Shaping a nanobody against a bacterial SH3 domain-containing protein

The starting design was a nanobody modelled with its CDR2 and CDR3 loops lying across a tryptophan-rich face of an SH3 domain-containing protein from Alphaproteobacteria. All structures and outcomes here reflect computed predictions, not laboratory measurements. Residues are numbered sequentially along each chain, without an antibody numbering scheme.

Target sequence: MQVIVIEGHSASYADPVSVNAGDPVILTEKADEWDGHTWLWAEGLDGKVGWVPDAIVENRGGRWHANRDYSAAELTCARNEILIVVEETHGWAWCRSAAGDEGWVPLRNLAPYNP

Starting nanobody: QVQLQESGGGLVQPGGSLRLSCAASGLTFPIDKMSWYRQAPGKERELVATTRIFFDRTQYADSVKGRFTISRDNAKNTVSLQMNSLKPEDTAVYYCNLETYEGLEFYDYWGQGTQVTVSS

In silico complex, binder last:
Amino acid sequence: MQVIVIEGHSASYADPVSVNAGDPVILTEKADEWDGHTWLWAEGLDGKVGWVPDAIVENRGGRWHANRDYSAAELTCARNEILIVVEETHGWAWCRSAAGDEGWVPLRNLAPYNP
Amino acid sequence: QVQLQESGGGLVQPGGSLRLSCAASGLTFPIDKMSWYRQAPGKERELVATTRIFFDRTQYADSVKGRFTISRDNAKNTVSLQMNSLKPEDTAVYYCNLETYEGLEFYDYWGQGTQVTVSS
């Protein structure tokens, strides 16, 4: 599905957390609500940190693990840029630019594109 | 040490405008968010506006939406609050708040406050 950027977005981190399904994840009490969804401040195996959706972690035997692959990478994009949406979750879309860059963009910064 | 320096408070007539500014110095860790809070006498401190680096998120108290605008200058580590259409109920001490992080640790900093008085 194609979308048009109606308000630009700048990525918040240079090298954010990325996890694979089954990876241990370190969490604290730090959480935030965004657009009705819960995000958790998390550290992955390489010591990288970032906000992850609450739905991608689960507790097994007192330890937290990722239940799927997830990257916190965001896509920097400008107003009027056309993107391809790959998936949506927690008010964000994982998008691909014409240049082949990928990352999360807030859904509120996007509108359907019908050329 | 991280220090927050606030400016821009004062006395203004109802319907008037003020611009508050807060400059941070001594930062060693990246900023997560910058906020303005206010506290009127006999009331609890309340969030007025916040802007977060992650998710490019800006949030306002319902009582100030459409009248106040938060903005930031990352090069100068400065956050501002443009306050338009001021009302007597906006009278309060306004505090700058900054939250930084290092790995899983978060650190919270507060300014000394600047008085805003709206009266005829």

In the binder's CDR2, Phe54 rested against target Ser12, Tyr13, Trp41 and Trp51, and Phe55 against target Trp34, Trp39, Trp51 and Trp92. Binder Arg52 and Arg57 both formed salt bridges with target Asp32. CDR3 gathered around target Trp41 and Lys30. This design served as the current lead until a candidate surpassed it.

The substitutions F55R/Y101L/L104K amounted to a large loss in predicted binding, and the candidate could not be placed reliably on the target. Charges had replaced binder Phe55, among the tryptophans, and Leu104, against target Ile26, Thr28 and Glu43, plausibly spoiling hydrophobic packing in both loops.

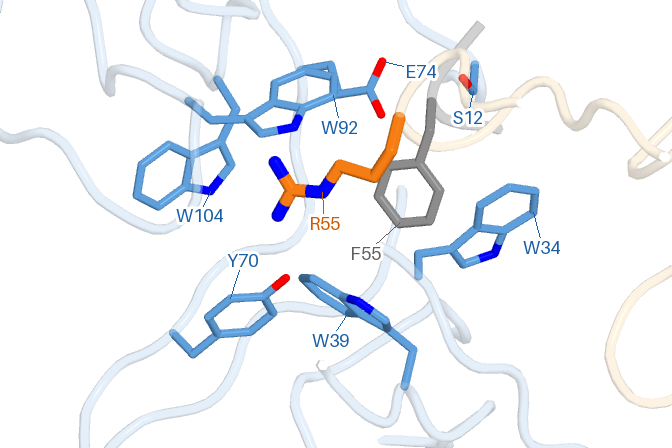
F55R near target Trp34, Trp39 and Trp92, with the old side chain gray, the new one orange and target residues blue. In every panel, a dashed line is a polar contact in that particular model; some don't hold up in repeat predictions, and the text doesn't count them.

With D56T/R57Y/F106V, the complex was expected to be far less stable, and its geometry became uncertain. Binder Asp56 had only grazed target Arg108, so losing the Arg57 side chain or the Phe106 ring, which lay against target Lys30 and Trp41, seemed the likelier cause.

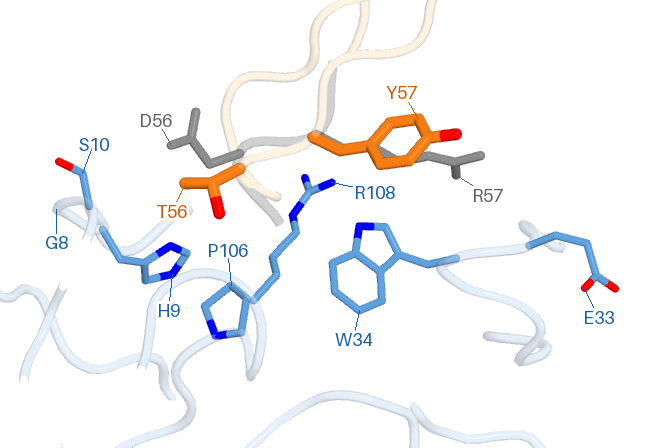
R57Y and D56T, overlaid on the current lead's pose, near target Glu33, Trp34 and Arg108.

Swapped into the current lead, F106Y impaired predicted binding. Tyrosine adds only a hydroxyl, which may have been hard to accommodate beside target Lys30 and Trp41, although no dependable structure emerged to show this.

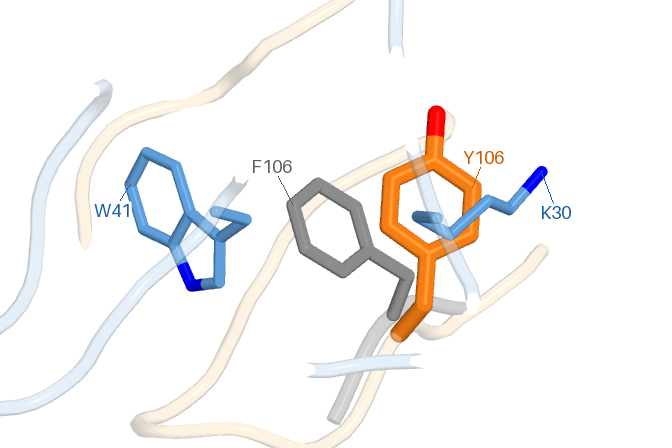
F106Y beside target Lys30 and Trp41.

Carrying R52N/F55V/G103M, the nanobody was predicted to bind far less readily, with no settled orientation. The substitutions removed a partner of target Asp32, shrank the side chain among the tryptophans, and added bulk where the binder's Gly103 backbone had hydrogen-bonded to target Trp41. Any of these could have mattered.

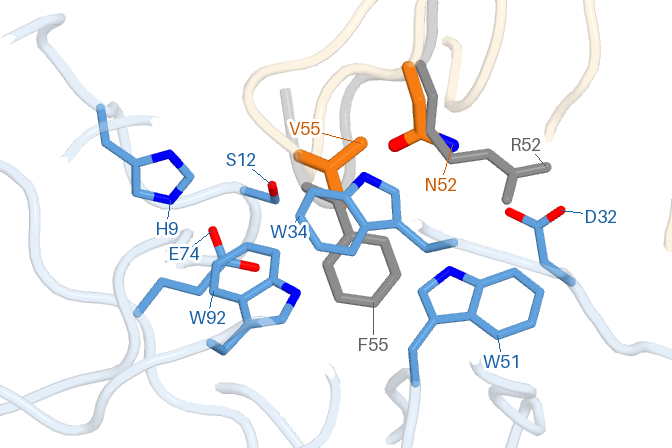
F55V and R52N, overlaid on the current lead's pose, near target Asp32, Trp34 and Trp51.

For the F54L/R57N/G103M candidate, modelled binding deteriorated sharply, leaving no trustworthy pose. Leucine lacks the flat ring that binder Phe54 had offered target Tyr13 and Trp51, but its effect could not be separated from the other substitutions.

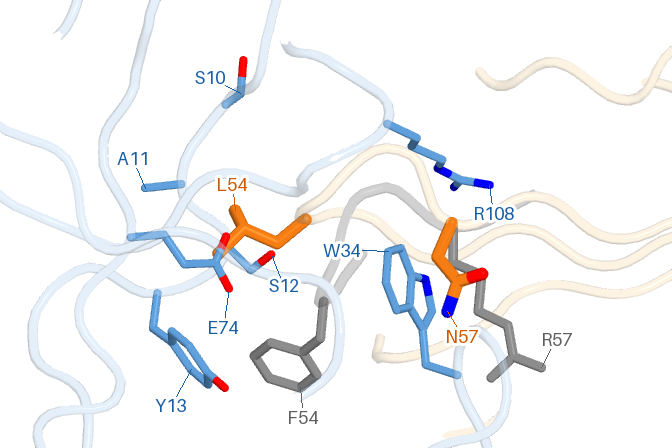
F54L and R57N, overlaid on the current lead's pose, near target Ser12, Tyr13 and Trp34.

When R57N was introduced alone, predicted affinity fell. Besides its salt bridge, binder Arg57 had hydrogen-bonded to the target's Glu33 backbone and lain along Trp34. Asparagine was probably too short to do the same, though its placement was unresolved.

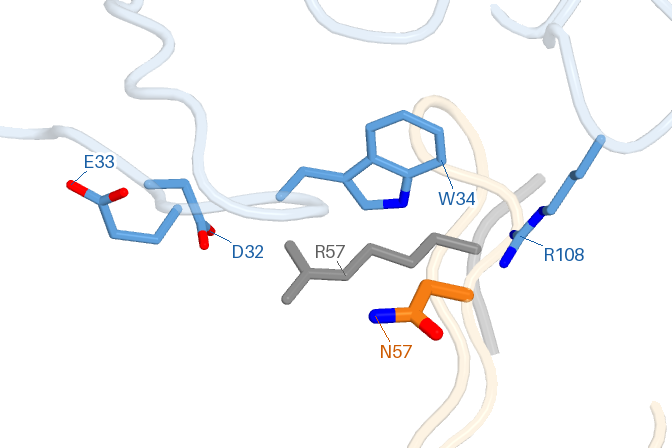
R57N near target Asp32, Glu33 and Trp34.

F54Y/R57E/T58K was a heavy loss for computed binding and gave no clear pose. Binder Thr58 had made no lasting contact, so suspicion fell on the new hydroxyl among the target's aromatic rings and on the charge reversal near target Asp32.

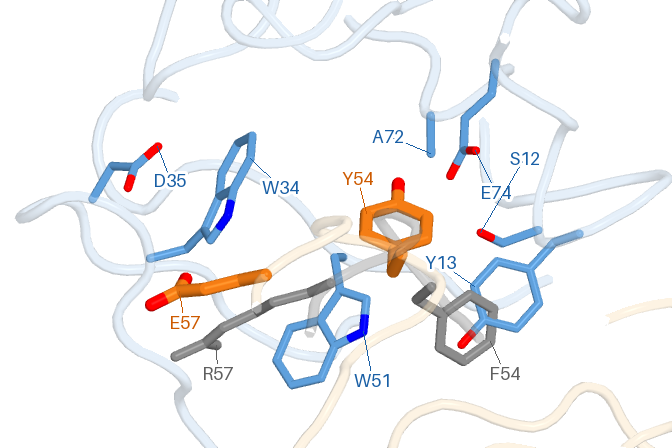
F54Y and R57E near target Tyr13, Trp34, Asp35 and Trp51.

Once the binder acquired D56S/R57H/E99Q, the predicted complex was less stable and poorly defined. The candidate gave up the charges that had paired binder Arg57 with target Asp32 and binder Glu99 with target Lys30, perhaps without gaining anything in exchange.

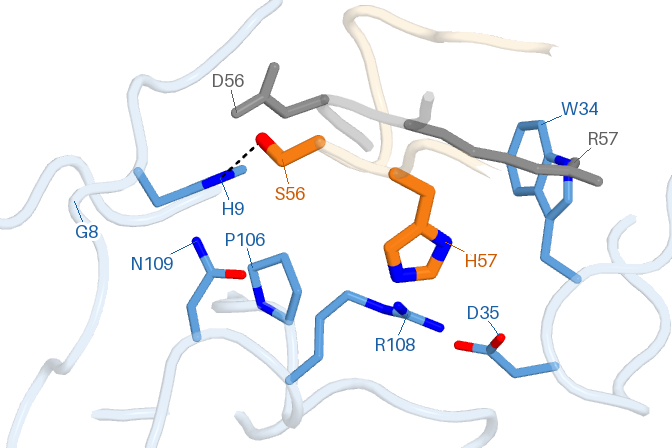
R57H and D56S near target Trp34, Asp35 and Arg108.

Applied to the current lead, R52L/R57S/T58L weakened predicted binding and left the docking uncertain. Both arginines facing target Asp32 were gone, and serine presumably offered little surface to target Trp34.

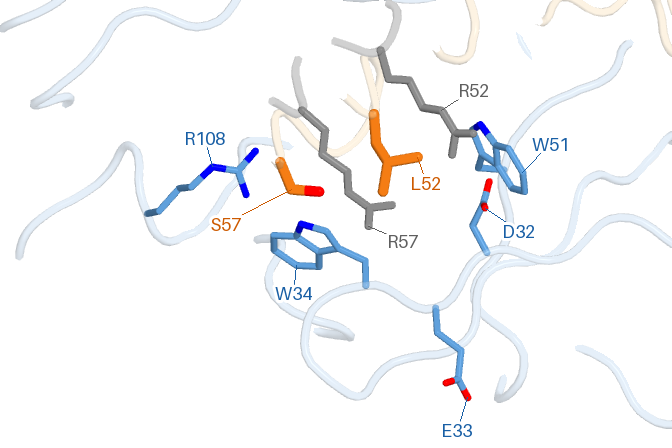
R57S and R52L near target Asp32, Trp34 and Trp51.

With R57M, the nanobody was predicted to bind more readily, and this candidate became the current lead. Binder Met57 kept the contact with target Trp34 while giving up the salt bridge and hydrogen bond. Elsewhere, the binder's own Asp32, in CDR1, gained a hydrogen bond to target Trp51. Set beside R57N, this suggested that a long nonpolar surface mattered more here than charge.

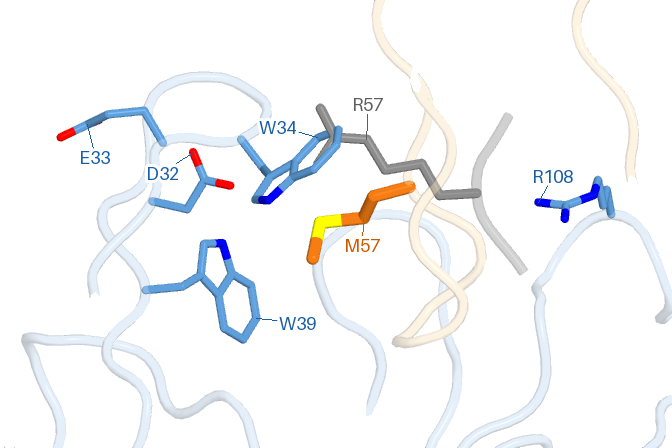
R57M near target Asp32, Glu33 and Trp34.

For the Y101N candidate, computed binding declined. Binder Tyr101 had reached both Trp41 and Val49 of the target in the current lead, whereas asparagine met only Trp41. A small polar side chain apparently covered this hydrophobic patch less well.

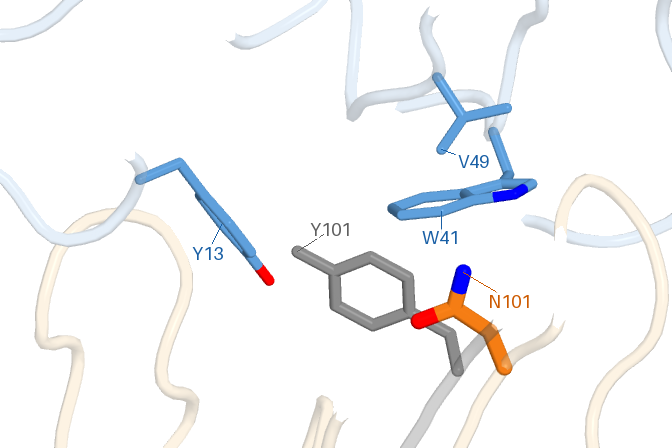
Y101N near target Tyr13, Trp41 and Val49.

When R52A/F54M/T58M went into the binder, predicted affinity fell steeply. Binder Ala52 still touched target Trp34 but lost the salt bridge to Asp32 and the contact with Trp51, while position 58 stayed peripheral. Binder Met54 retained target Tyr13, Trp39 and Trp51 but lost Ala72. A flexible chain may have been a poor replacement for a rigid ring.

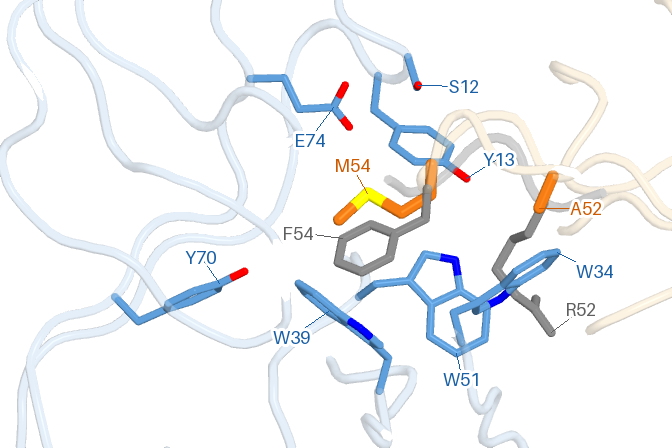
F54M and R52A near target Tyr13, Trp34, Trp39 and Trp51.

R52A/D56G/Y101P was a gain for predicted binding, and all three substitutions were carried forward. Where binder Asp56 had merely brushed target Trp92 and Arg108, Gly56 made a backbone hydrogen bond to Arg108, perhaps helped by glycine's flexibility. Binder Pro101 kept target Trp41 and exchanged Val49 for Tyr13, which binder Pro30 now also touched. No single substitution could take the credit, but R52A was tolerable in this company, pointing toward F54M as the previous candidate's main liability.

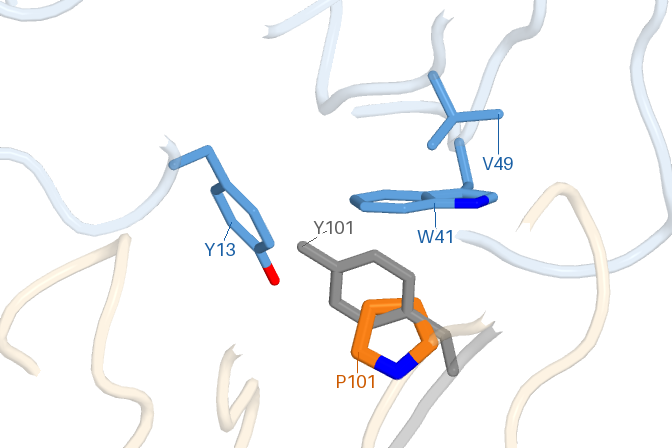
Y101P near target Tyr13, Trp41 and Val49.

With D32I/K33Y/F54V, the complex was expected to be much less stable, and no reliable arrangement was found. Binder Asp32 had hydrogen-bonded to target Tyr13 and Trp51, and binder Lys33 had formed a salt bridge with target Asp32. Their replacements could not reproduce those bonds, and valine also removed the ring at position 54.

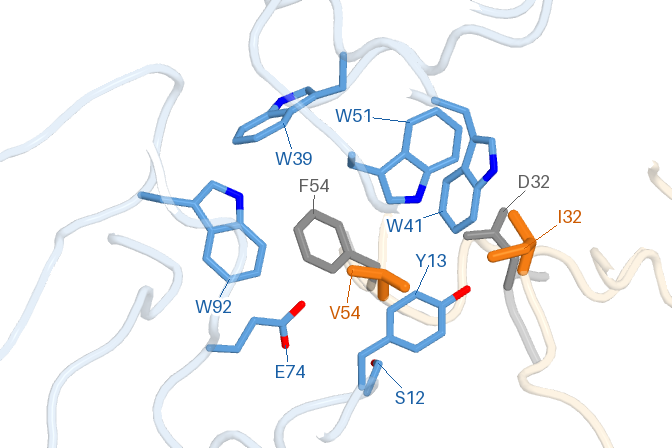
F54V and D32I near target Tyr13, Trp39 and Trp51.

Placed in the current lead, F54Y/M57S/P101V severely impaired modelled binding. Binder Tyr54 kept target Tyr13 and Trp51 but lost Ser12, Trp39, Glu74 and Trp92, as though the hydroxyl prevented the ring from seating fully. Binder Ser57 still met target Trp34, while Val101 lost target Tyr13, so the damage may have been shared.

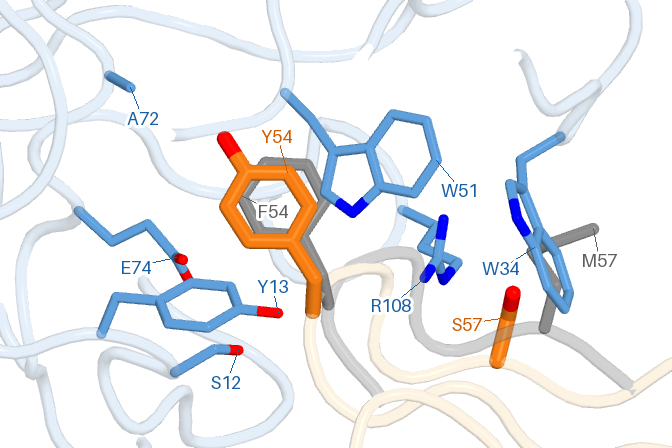
F54Y and M57S near target Tyr13, Trp34 and Trp51.

Bearing the reversion M57R, the nanobody was predicted to bind less readily. Arginine still lay against target Trp34 and even added a salt bridge to Asp35. However, binder Lys33 now sat near the like charge of target Lys30, and binder Asp32 lost its packing against target Trp51. Those shifts may have outweighed the new ion pair.

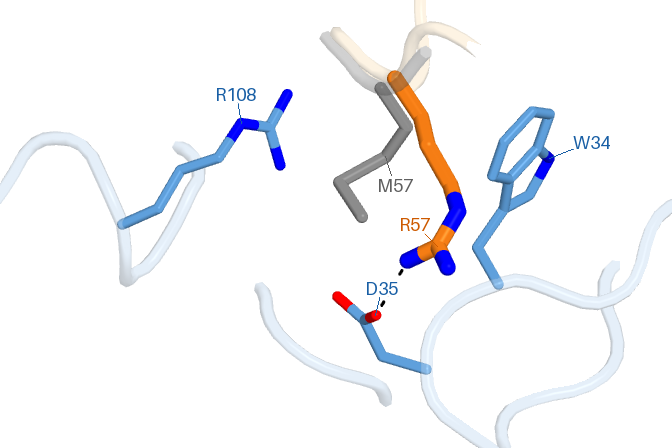
M57R near target Trp34, Asp35 and Arg108.

For the D32L/F54I/F55M candidate, predicted binding deteriorated greatly, and the pose was indeterminate. All three replacements were hydrophobic, which suggested that greasiness alone could not stand in for two aromatic rings and the hydrogen bonds of binder Asp32.

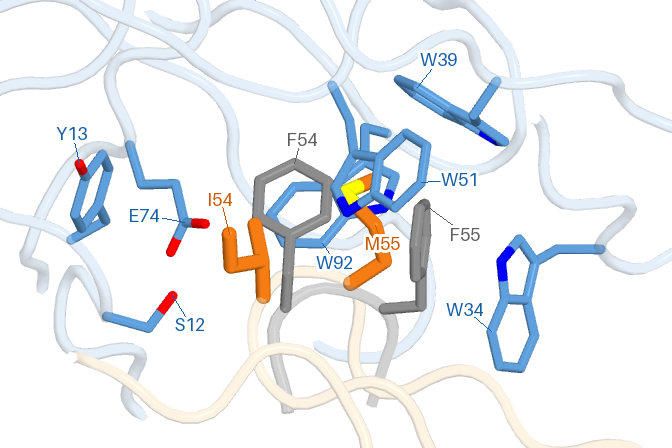
F54I and F55M among target Tyr13, Trp34, Trp39, Trp51 and Trp92.

When F29S/F55W/Q59R was introduced, predicted affinity rose, and the candidate became the current lead. Binder Trp55 kept phenylalanine's contacts with target Asp32, Trp34, Trp39 and Trp51 and also reached Trp92, although a backbone hydrogen bond to target Arg108 disappeared. Binder Arg59 stayed against target Trp34 and added a hydrogen bond to the Glu33 backbone. Position 29 made no persistent contact before or after, so the larger ring and the new bond were the likelier contributors.

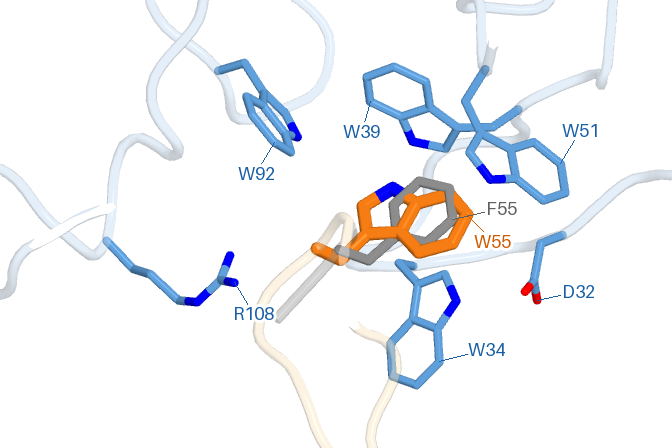
F55W among target Asp32, Trp34, Trp39, Trp51 and Trp92.

D32N/M57R/R59Q was a large loss for predicted binding. Despite its similar shape, binder Asn32 only skimmed target Tyr13 and Trp51, where aspartate had made hydrogen bonds. Binder Gln59 lost the bond to target Glu33, and Arg57 paired with target Asp35 but approached the positive Arg108. Lost hydrogen bonds and repulsion plausibly acted together.

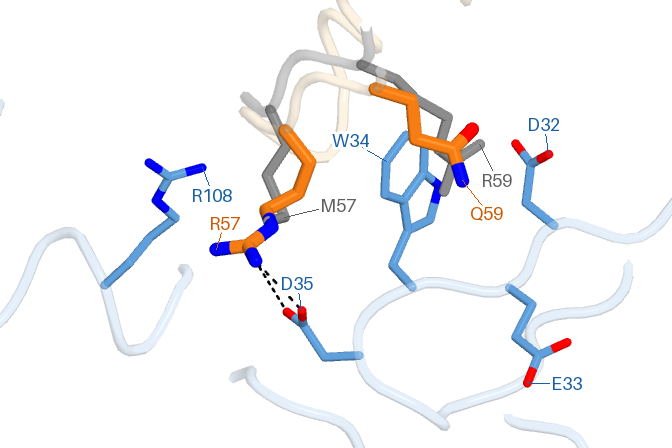
M57R and R59Q near target Glu33, Trp34, Asp35 and Arg108.

The best design overall therefore carried F29S/R52A/F55W/D56G/R57M/Q59R/Y101P. Its predicted binding was far better than that of the start, and its interface was modelled with confidence.

Final nanobody: QVQLQESGGGLVQPGGSLRLSCAASGLTSPIDKMSWYRQAPGKERELVATTAIFWGMTRYADSVKGRFTISRDNAKNTVSLQMNSLKPEDTAVYYCNLETPEGLEFYDYWGQGTQVTVSS

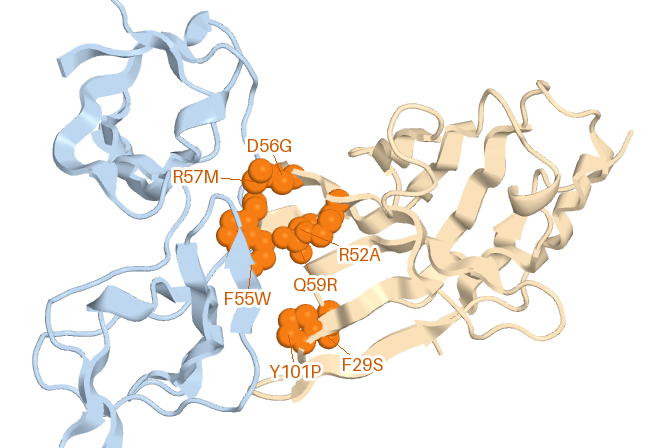
The whole final complex, with the target pale blue, the binder pale orange and side chains that differ from the start as orange spheres.

Against this target, the predictions favored an aromatic core in the binder: phenylalanine at 54 against target Tyr13 and Trp51, and a large ring, tryptophan in the best design, at 55 among target Trp34, Trp39, Trp51 and Trp92. Every candidate that replaced Phe54 or removed the ring at 55 fared far worse, although neither position was changed alone. Methionine was preferred to arginine or asparagine at binder position 57, beside target Trp34. Small residues at 52 and 56 with proline at 101 succeeded as a group, and Arg59 arrived together with Trp55.

Around that core, the predictions favored keeping binder Asp32 for its hydrogen bonds, Lys33 and Glu99 for their salt bridges, and Gly103, Leu104 and Phe106 for the fit of CDR3 around target Trp41. They disfavored asparagine at binder positions 57 and 101, tyrosine at 106, and combinations that traded the central rings for aliphatic or charged side chains. An added salt bridge was no guarantee of better predicted binding when like charges were drawn together nearby.